Side-chain replacements in a minibinder against a flatworm protein

The target is a polysaccharide biosynthesis domain-containing protein from Platyhelminthes, possibly a single domain of it. The binder is a helical miniprotein of 70 residues. All structures and rankings here are computed predictions, with no laboratory measurement behind them.

Target sequence: MPPELELCWATKAYQHAEIHFNLLCALPDTRLLKLTSLDDVIYQRFEEIFNGMELKSMDELQLKSESSKATWRDFCNEFKEKVDDFNFATLLRLDASKGYDATNTCIVPRIQFLTIEIARNRRGLNDTRTLQKYNKKIS

Starting binder: SIAFMVRLIAQIFDFNQDQVKHLDFRDGEDRRRLRSMLDFLKEVLADPELRRRIPPAVWRAMQEFVRRYD

In silico complex, binder last:
């Protein structure tokens, strides 16, 4: 059976980022934004494991280091049967004050994206007024 | 834009090159994941526009991935 020949993963990653950015821009305050039914569990585990992690502006080279990848892989595996698509390729903004442009993104597992963005929301790092200044279309 | 999509495709491939190292091929879910990675690359490698735009070294690495795991 021939598949529908679209660049499915790239399109899904792009659409996911677009939906997420639109949500951040649409709310007066992102502190209350829920990303999953497990946000509380994810955030509690994050605080237990990654205490003191810088979240506002992240370094891509450090995220891609072998030690960081190993720690995040173990963390993500805790959610393997709890979150759909837990390791799916997902765009993450490096600087929380900016949008999803080519110089401000990297690919991470879905759980890593969820964890960082839940923490960013709860700590007030996703400032809606700042983000609304960016073009909502990812280009 | 086509430039953004080309960069995104390369980033997904880089991500998958790392992920494949940690798959357990005895696990059905991991085998399905590998199939999905291969299907993605086969779609990329079948596109003449992407052939012209993806750097040759990356293109060769994509071909090698398919050859190795398919």
């Amino acid at each position: 059976m021939p598949p529908e020949l679209e660049l499915c993963w790239a399109t899904k990653a792009y659409q996911h980022a677009e939906i997420h950015f639109n949500l951040l821009c649409a709310l007066p305050d992102t502190r209350l934004l829920k990303l999953t039914s497990l946000d509380d569990v994810i955030y509690q585990r994050f605080e237990e494991i990654f205490n003191g992690m810088e979240l506002k502006s992240m370094d891509e080279l450090q995220l891609k280091s072998e030690s960081s990848k190993a720690t995040w892989r173990d963390f993500c595996n805790e959610f393997k049967e709890k979150v759909d698509d837990f390791n799916f390729a997902t765009l993450l903004r490096l600087d929380a004050s900016k949008g999803y442009d080519a110089t401000n993104t990297c690919i991470v597992p879905r759980i890593q994206f969820l964890t960082i963005e839940i923490a960013r929301n709860r700590r007030g790092l996703n400032d809606t007024r700042t983000l609304q200044k960016y073009n909502k279309k990812i280009s | 834009s086509i430039a953004f999509m080309v960069r995104l495709i390369a980033q997904i491939f880089d991500f998958n090159q790392d992920q494949v190292k940690h798959l357990d091929f005895r696990d059905g879910e991991d085998r399905r994941r590998l199939r999905s990675m291969l299907d993605f690359l086969k779609e990329v490698l079948a596109d003449p526009e992407l052939r012209r735009r993806i750097p040759p070294a990356v293109w060769r690495a994509m071909q090698e991935f398919v050859r190795r795991y398919d």

The starting design lays its first helix along a largely nonpolar surface. Binder Phe4, Met5, Leu8, Ile12 and Phe15 cover a patch that includes target Trp9, Ala10 and Tyr14, on a helix, and Ala89, Leu91 and Ile107, on strands. The binder's second helix gathers Ser36, Met37 and Phe40 around target Trp9. Farther along the interface, binder Asp18, His22 and Asp27 meet target Lys69, Arg73 and Lys80, respectively. Each mutant is made from, and compared with, the best design so far, called the reference.

1. Binder Asn16 to Arg alters a first-helix residue that rests against target Trp9. The mutant ranks far lower. Arginine still lies on the indole ring, and binder Gln11 gains a hydrogen bond to the backbone of target Ile107, while binder Arg33 loses one to target Asn87. The contacts do not explain so large a fall, though a long, charged side chain may be hard to accommodate here.

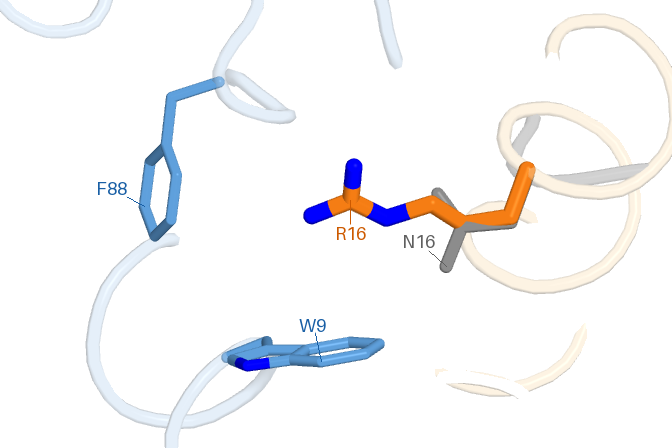
Binder Asn16 to Arg, with the old side chain in gray, the new one in orange, and target Trp9 and Phe88 in blue. Only one of the repeated predictions is pictured each time, with dashes for its possible hydrogen bonds; the discussion ignores those that don't recur across predictions.

2. Binder Arg7 to Phe replaces a first-helix residue that touches target Ala102 and hydrogen-bonds to its backbone and to target Thr105. The rank is essentially unchanged, and the reference stays. Phenylalanine keeps the Ala102 contact without either bond, while binder Phe4 and Leu8 gain some packing. Either the bonds contribute little or the packing offsets their loss.

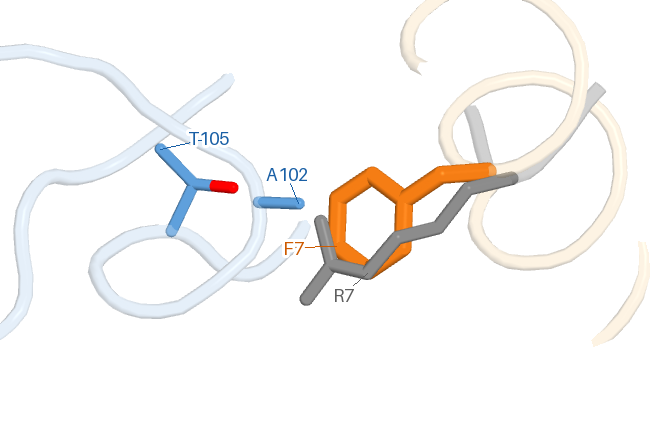
Binder Arg7 to Phe, beside target Ala102 and Thr105.

3. Binder Met5 to Asn changes a side chain that lies against target Ala10, near the start of the binder's first helix. This mutant ranks lower. Asparagine finds no lasting partner, the binder shifts, and its Phe4 leaves target Ile138 and Ser139. A short amide is probably a poor substitute for methionine as cover for the alanine methyl group.

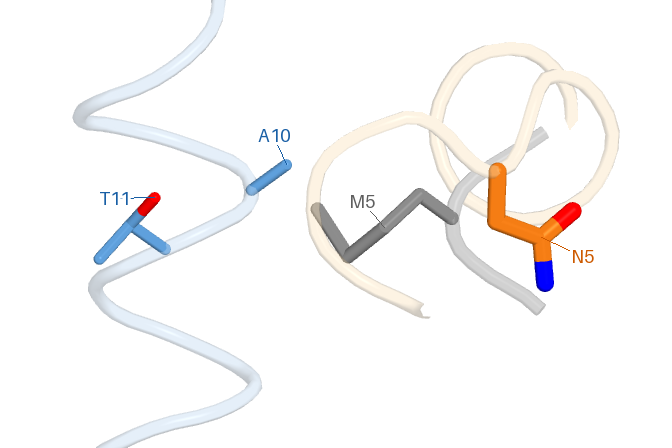
Binder Met5 to Asn, near target Ala10 and Thr11.

4. Binder Arg7 to Asn and Ile12 to Gln come together. The arginine bonds to target Ala102 and Thr105, and the isoleucine, midway along the first helix, fits among target Trp9, Ala10 and Ile107. The pair ranks lower. Asparagine only grazes Ala102, and glutamine retains Trp9 alone. A polar group in the nonpolar site at position 12 is a plausible cause, but the two effects cannot be separated.

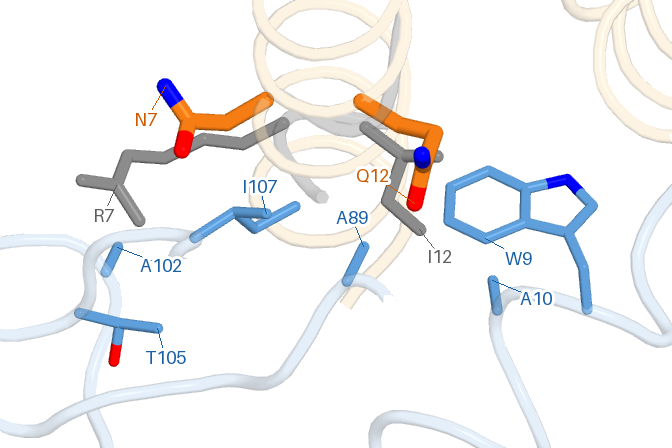
Binder Arg7 to Asn and Ile12 to Gln, with target Trp9, Ala10, Ala102, Thr105 and Ile107.

5. Binder Asp27 to Trp falls in the loop between the first two helices, where the aspartate forms a salt bridge with target Lys80. The result ranks far lower, and the binder can no longer be placed reliably on the target. Loss of the charge pair, the bulk of the indole, or both may be responsible.

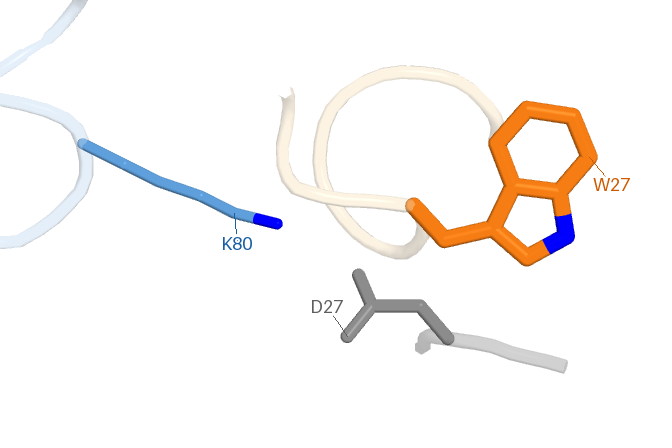
Binder Asp27 to Trp, overlaid on the reference pose near target Lys80.

6. Binder Ile12 to Val is combined with Met37 to Phe, in the second helix. Both old residues touch target Trp9, and the isoleucine also reaches target Ala10 and Ile107. The mutant ranks about level with the reference and is not kept. Both new residues contact just Trp9, and binder Leu8 picks up target Tyr14. These nonpolar exchanges seem tolerated, although one could be compensating for the other.

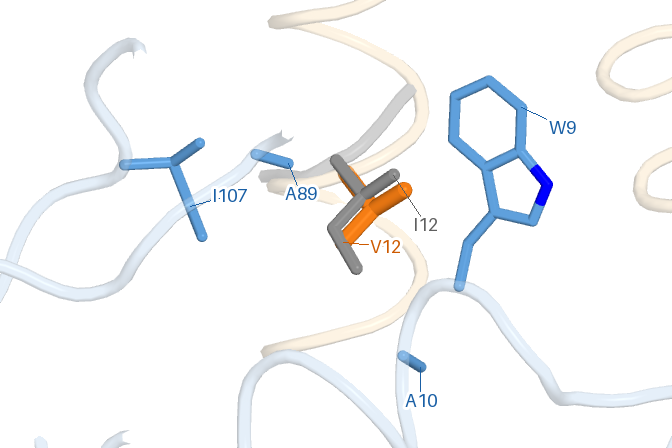
Binder Ile12 to Val, among target Trp9, Ala10, Ala89 and Ile107.

7. Binder Phe15 to Asn replaces a first-helix ring that spans target Ala89, Ile107, Val108 and Pro109. It ranks far lower, and the prediction settles on no dependable arrangement of the complex. A small polar side chain presumably cannot cover this broad hydrophobic stretch of the target's strands.

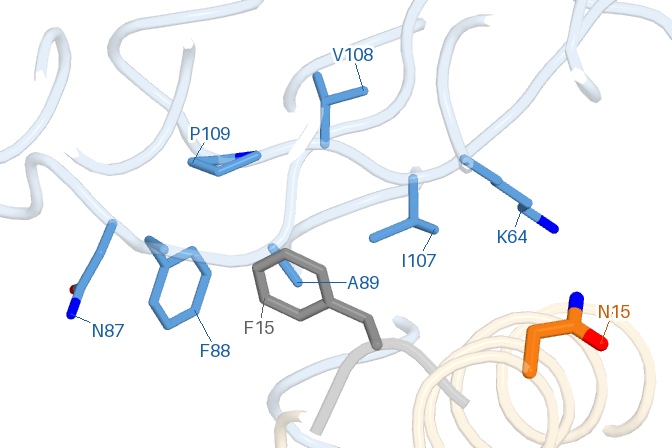
Binder Phe15 to Asn, overlaid on the reference pose by target Ala89, Ile107, Val108 and Pro109.

8. Binder Arg26 to Asn changes a loop residue with no persistent target contact. The mutant ranks higher and becomes the reference. Asparagine has no regular partner either, but contacts change elsewhere: binder Gln19 gains a hydrogen bond to the backbone of target Asn87, and binder Arg7 loses its bond to target Ala102. The benefit appears indirect, perhaps through loop shape or less positive charge near the target's basic residues.

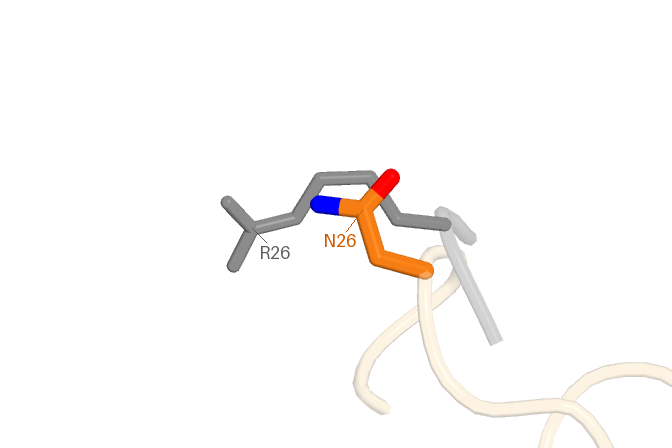
Binder Arg26 to Asn, with no target residue near enough to be shown.

9. Binder Glu29 to Asp shortens a second-helix residue that, in the new reference, lies against target Lys80, Glu81 and Phe86 and hydrogen-bonds to the Glu81 backbone. The mutant ranks lower. Aspartate loses the packing and the bond yet remains near the negative charge of Glu81. Glutamate's extra methylene probably supplies the reach for contacts that offset this repulsion.

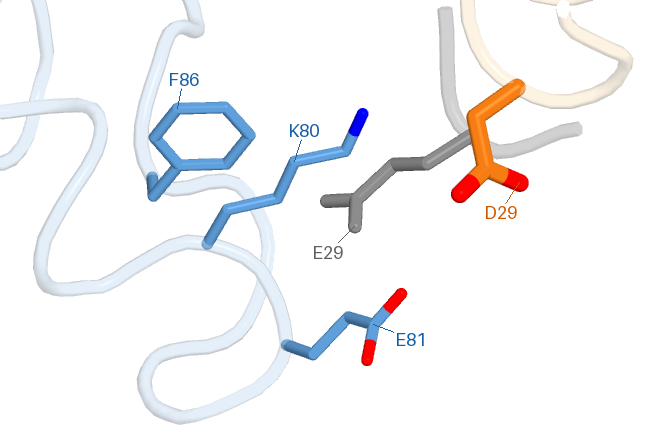
Binder Glu29 to Asp, beside target Lys80, Glu81 and Phe86.

10. Binder Asp30 to Leu replaces the next residue of that helix, which is salt-bridged to target Lys80. This design ranks far lower, and its position on the target becomes uncertain. Leucine has a similar branched outline but no charge, which suggests that the carboxylate matters.

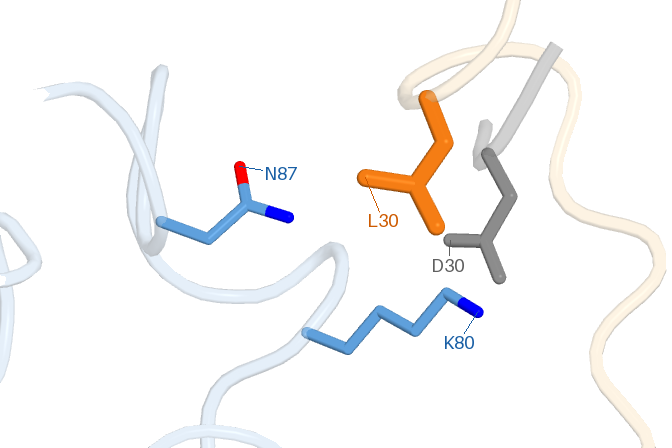
Binder Asp30 to Leu, overlaid on the reference pose near target Lys80 and Asn87.

11. Binder Arg33 to Glu reverses the charge of a second-helix residue lying on target Asn87 and Phe88. A far lower rank follows. Glutamate makes only glancing contact with target Trp9 and Asn87, and binder Glu29 loses its packing on target Lys80 and its bond to target Glu81. The shorter side chain probably covers this loop poorly, and another acid near binder Glu29 and Asp30 may add repulsion.

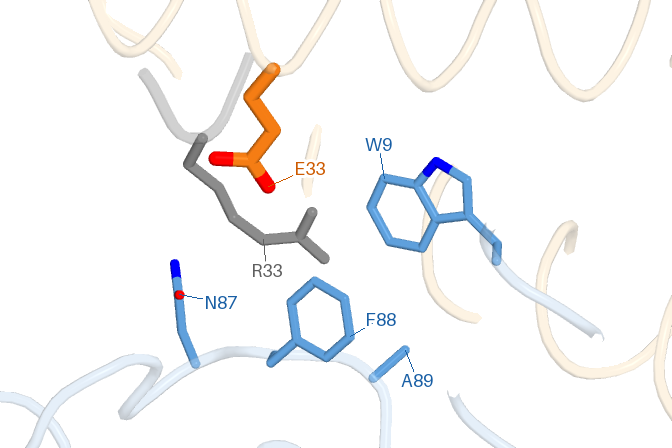
Binder Arg33 to Glu, with target Trp9, Asn87, Phe88 and Ala89.

12. Binder Asp30 to Ser puts a small polar residue in place of the acid paired with target Lys80. It ranks far lower. Serine holds no stable contact, and neighbouring binder Glu29 also comes off Lys80. Since polar and nonpolar replacements both fare badly, the missing negative charge is the likeliest common cause.

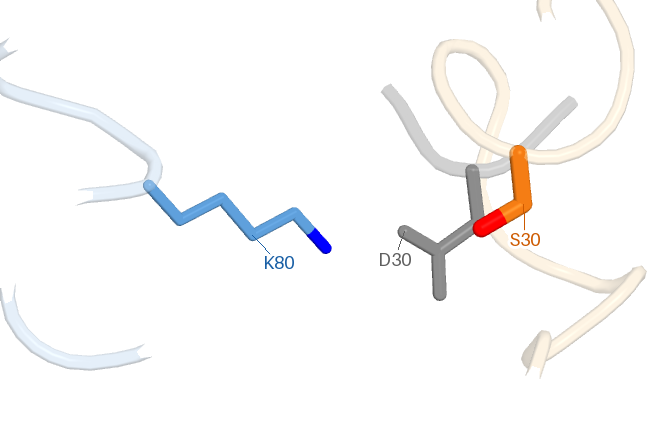
Binder Asp30 to Ser, near target Lys80.

13. Binder Arg7 to Leu acts on a residue that now simply leans on target Ala102. The ranking hardly moves, and the reference is retained. Leucine just brushes Ala102, and the other contacts are undisturbed. Together with the phenylalanine mutant, this suggests that little depends on arginine here.

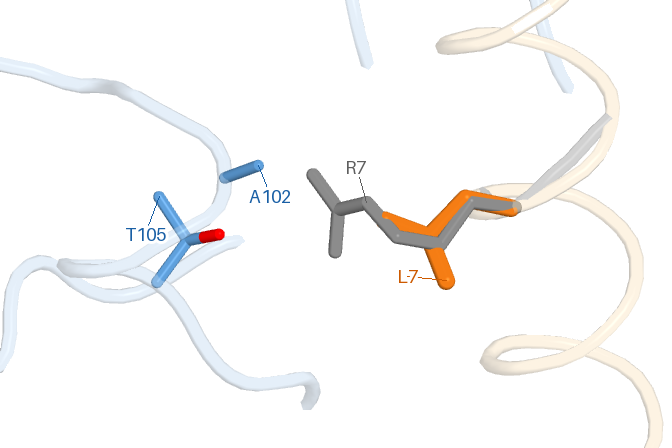
Binder Arg7 to Leu, beside target Ala102 and Thr105.

14. Binder Arg33 to Tyr exchanges the side chain on target Asn87 and Phe88 for an aromatic one. The mutant ranks higher and is carried forward, with Asn26, as the reference. Tyrosine keeps both contacts, adds target Trp9 and hydrogen-bonds to the Asn87 backbone, while binder Gln19 lets go of Asn87. A flat ring bearing a hydroxyl seems well suited to a site offering both aromatic neighbours and an accessible peptide group.

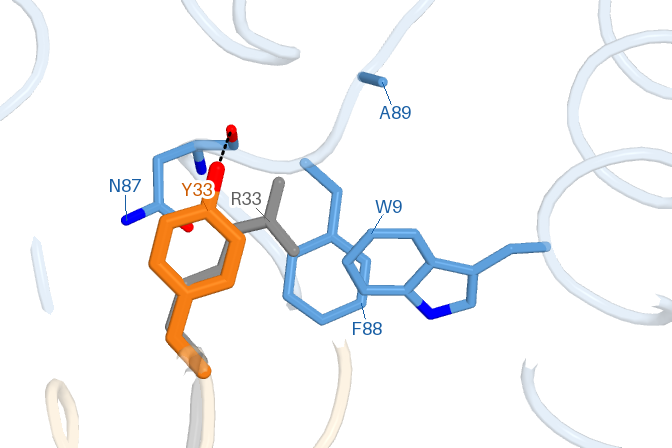
Binder Arg33 to Tyr, with target Trp9, Asn87, Phe88 and Ala89.

15. Binder Phe15 to Ile accompanies Glu29 to Trp. The phenylalanine covers target Ala89 and Ile107 through Pro109, and the glutamate touches target Lys80 and Phe86, close to Glu81. Together the replacements rank far lower. Tryptophan lies against Lys80, Glu81 and Phe86, but isoleucine reaches only Ile107 and Val108. Reduced cover at position 15 would agree with mutant 7, although the change at 29 may share the cost.

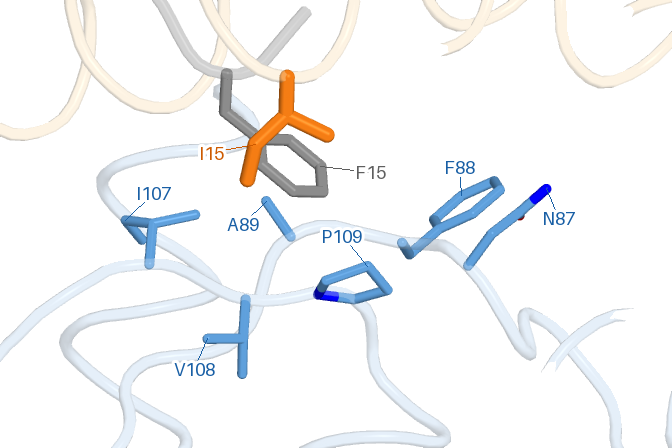
Binder Phe15 to Ile, by target Ala89, Ile107, Val108 and Pro109.

16. Binder Arg7 to Gln is paired with Asn16 to Met. In this reference the arginine only skims target Ala102 and Ser139, and the asparagine rests on target Trp9. The double mutant ranks higher, and both replacements enter the reference. Glutamine lightly touches Ala102, and methionine lies on Trp9. Binder Phe15 extends its packing to target Trp9 and Phe88, and the backbone of binder Ser36 gains a hydrogen bond to Trp9. A flexible, nonpolar methionine may suit the indole better than asparagine or arginine does, but no mutant tests it alone.

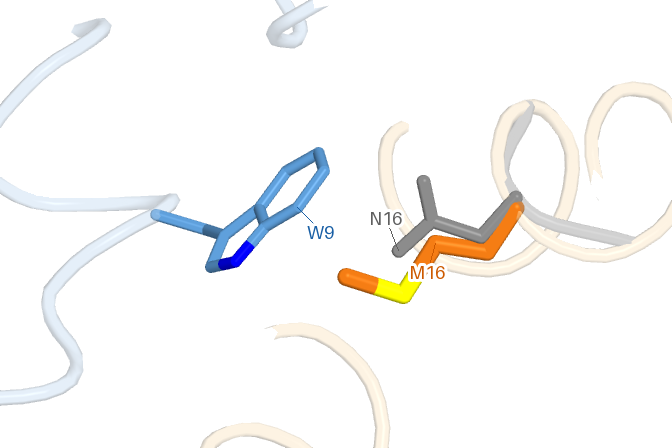
Binder Asn16 to Met, beside target Trp9.

17. Binder Met5 to Leu and Phe15 to Val are made together. The methionine touches target Ala10, and the ring now spans target Trp9, Phe88, Ala89 and Ile107 through Pro109. This mutant ranks far lower. Leucine meets target Leu5 instead of Ala10, valine keeps only Ile107, and binder Ser36 loses its hydrogen bonding to Trp9. Valine is probably too small for the site despite being hydrophobic, though the leucine may also contribute.

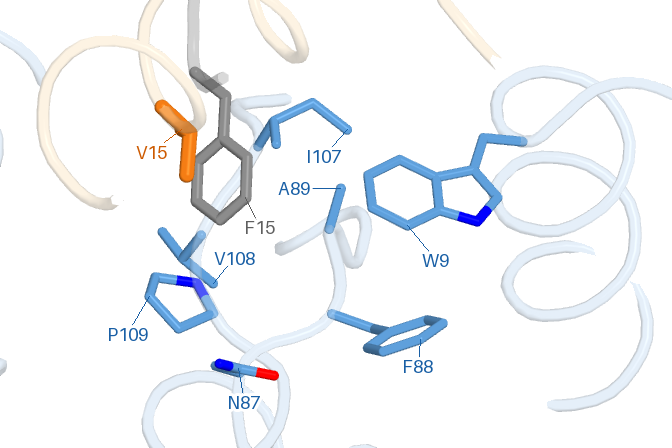
Binder Phe15 to Val, among target Trp9, Phe88, Ala89, Ile107, Val108 and Pro109.

The best design overall is mutant 16, which ranks far higher than the start and has a confidently predicted interface. It carries Arg7 to Gln, Asn16 to Met, Arg26 to Asn and Arg33 to Tyr.

Final binder: SIAFMVQLIAQIFDFMQDQVKHLDFNDGEDRRYLRSMLDFLKEVLADPELRRRIPPAVWRAMQEFVRRYD

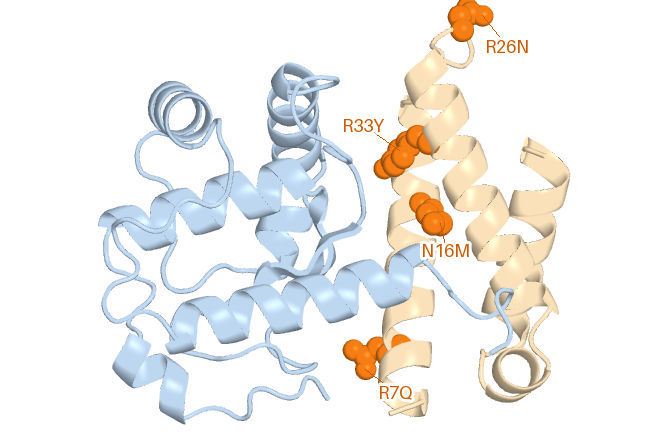
The whole final complex, with the target in pale blue, the binder in pale orange and the side chains that differ from the start as orange spheres.

The predictions favor a binder that encloses target Trp9 and covers the adjoining strands with nonpolar side chains. Binder Phe15 appears central, since every mutant with a smaller residue there ranks far lower, although only asparagine is tested alone. Around it, the favored binder has methionine at 5, a nonpolar residue at 12, and tyrosine at 33, which combines aromatic packing with a hydrogen bond to the target backbone. Methionine at 16 is also favored, on the evidence of a paired replacement.

At target Lys80, the predictions favor an acidic cluster on the binder: aspartates at 27 and 30 for salt bridges, and glutamate at 29 for reach. Nearby, asparagine is preferred to arginine at 26, apparently indirectly, whereas position 7 accepts varied side chains. The changes to avoid in the binder are shrinking the ring at 15, putting polar groups at 5 and probably 12, introducing arginine at 16 or glutamate at 33, and removing or shortening the acids that face target Lys80.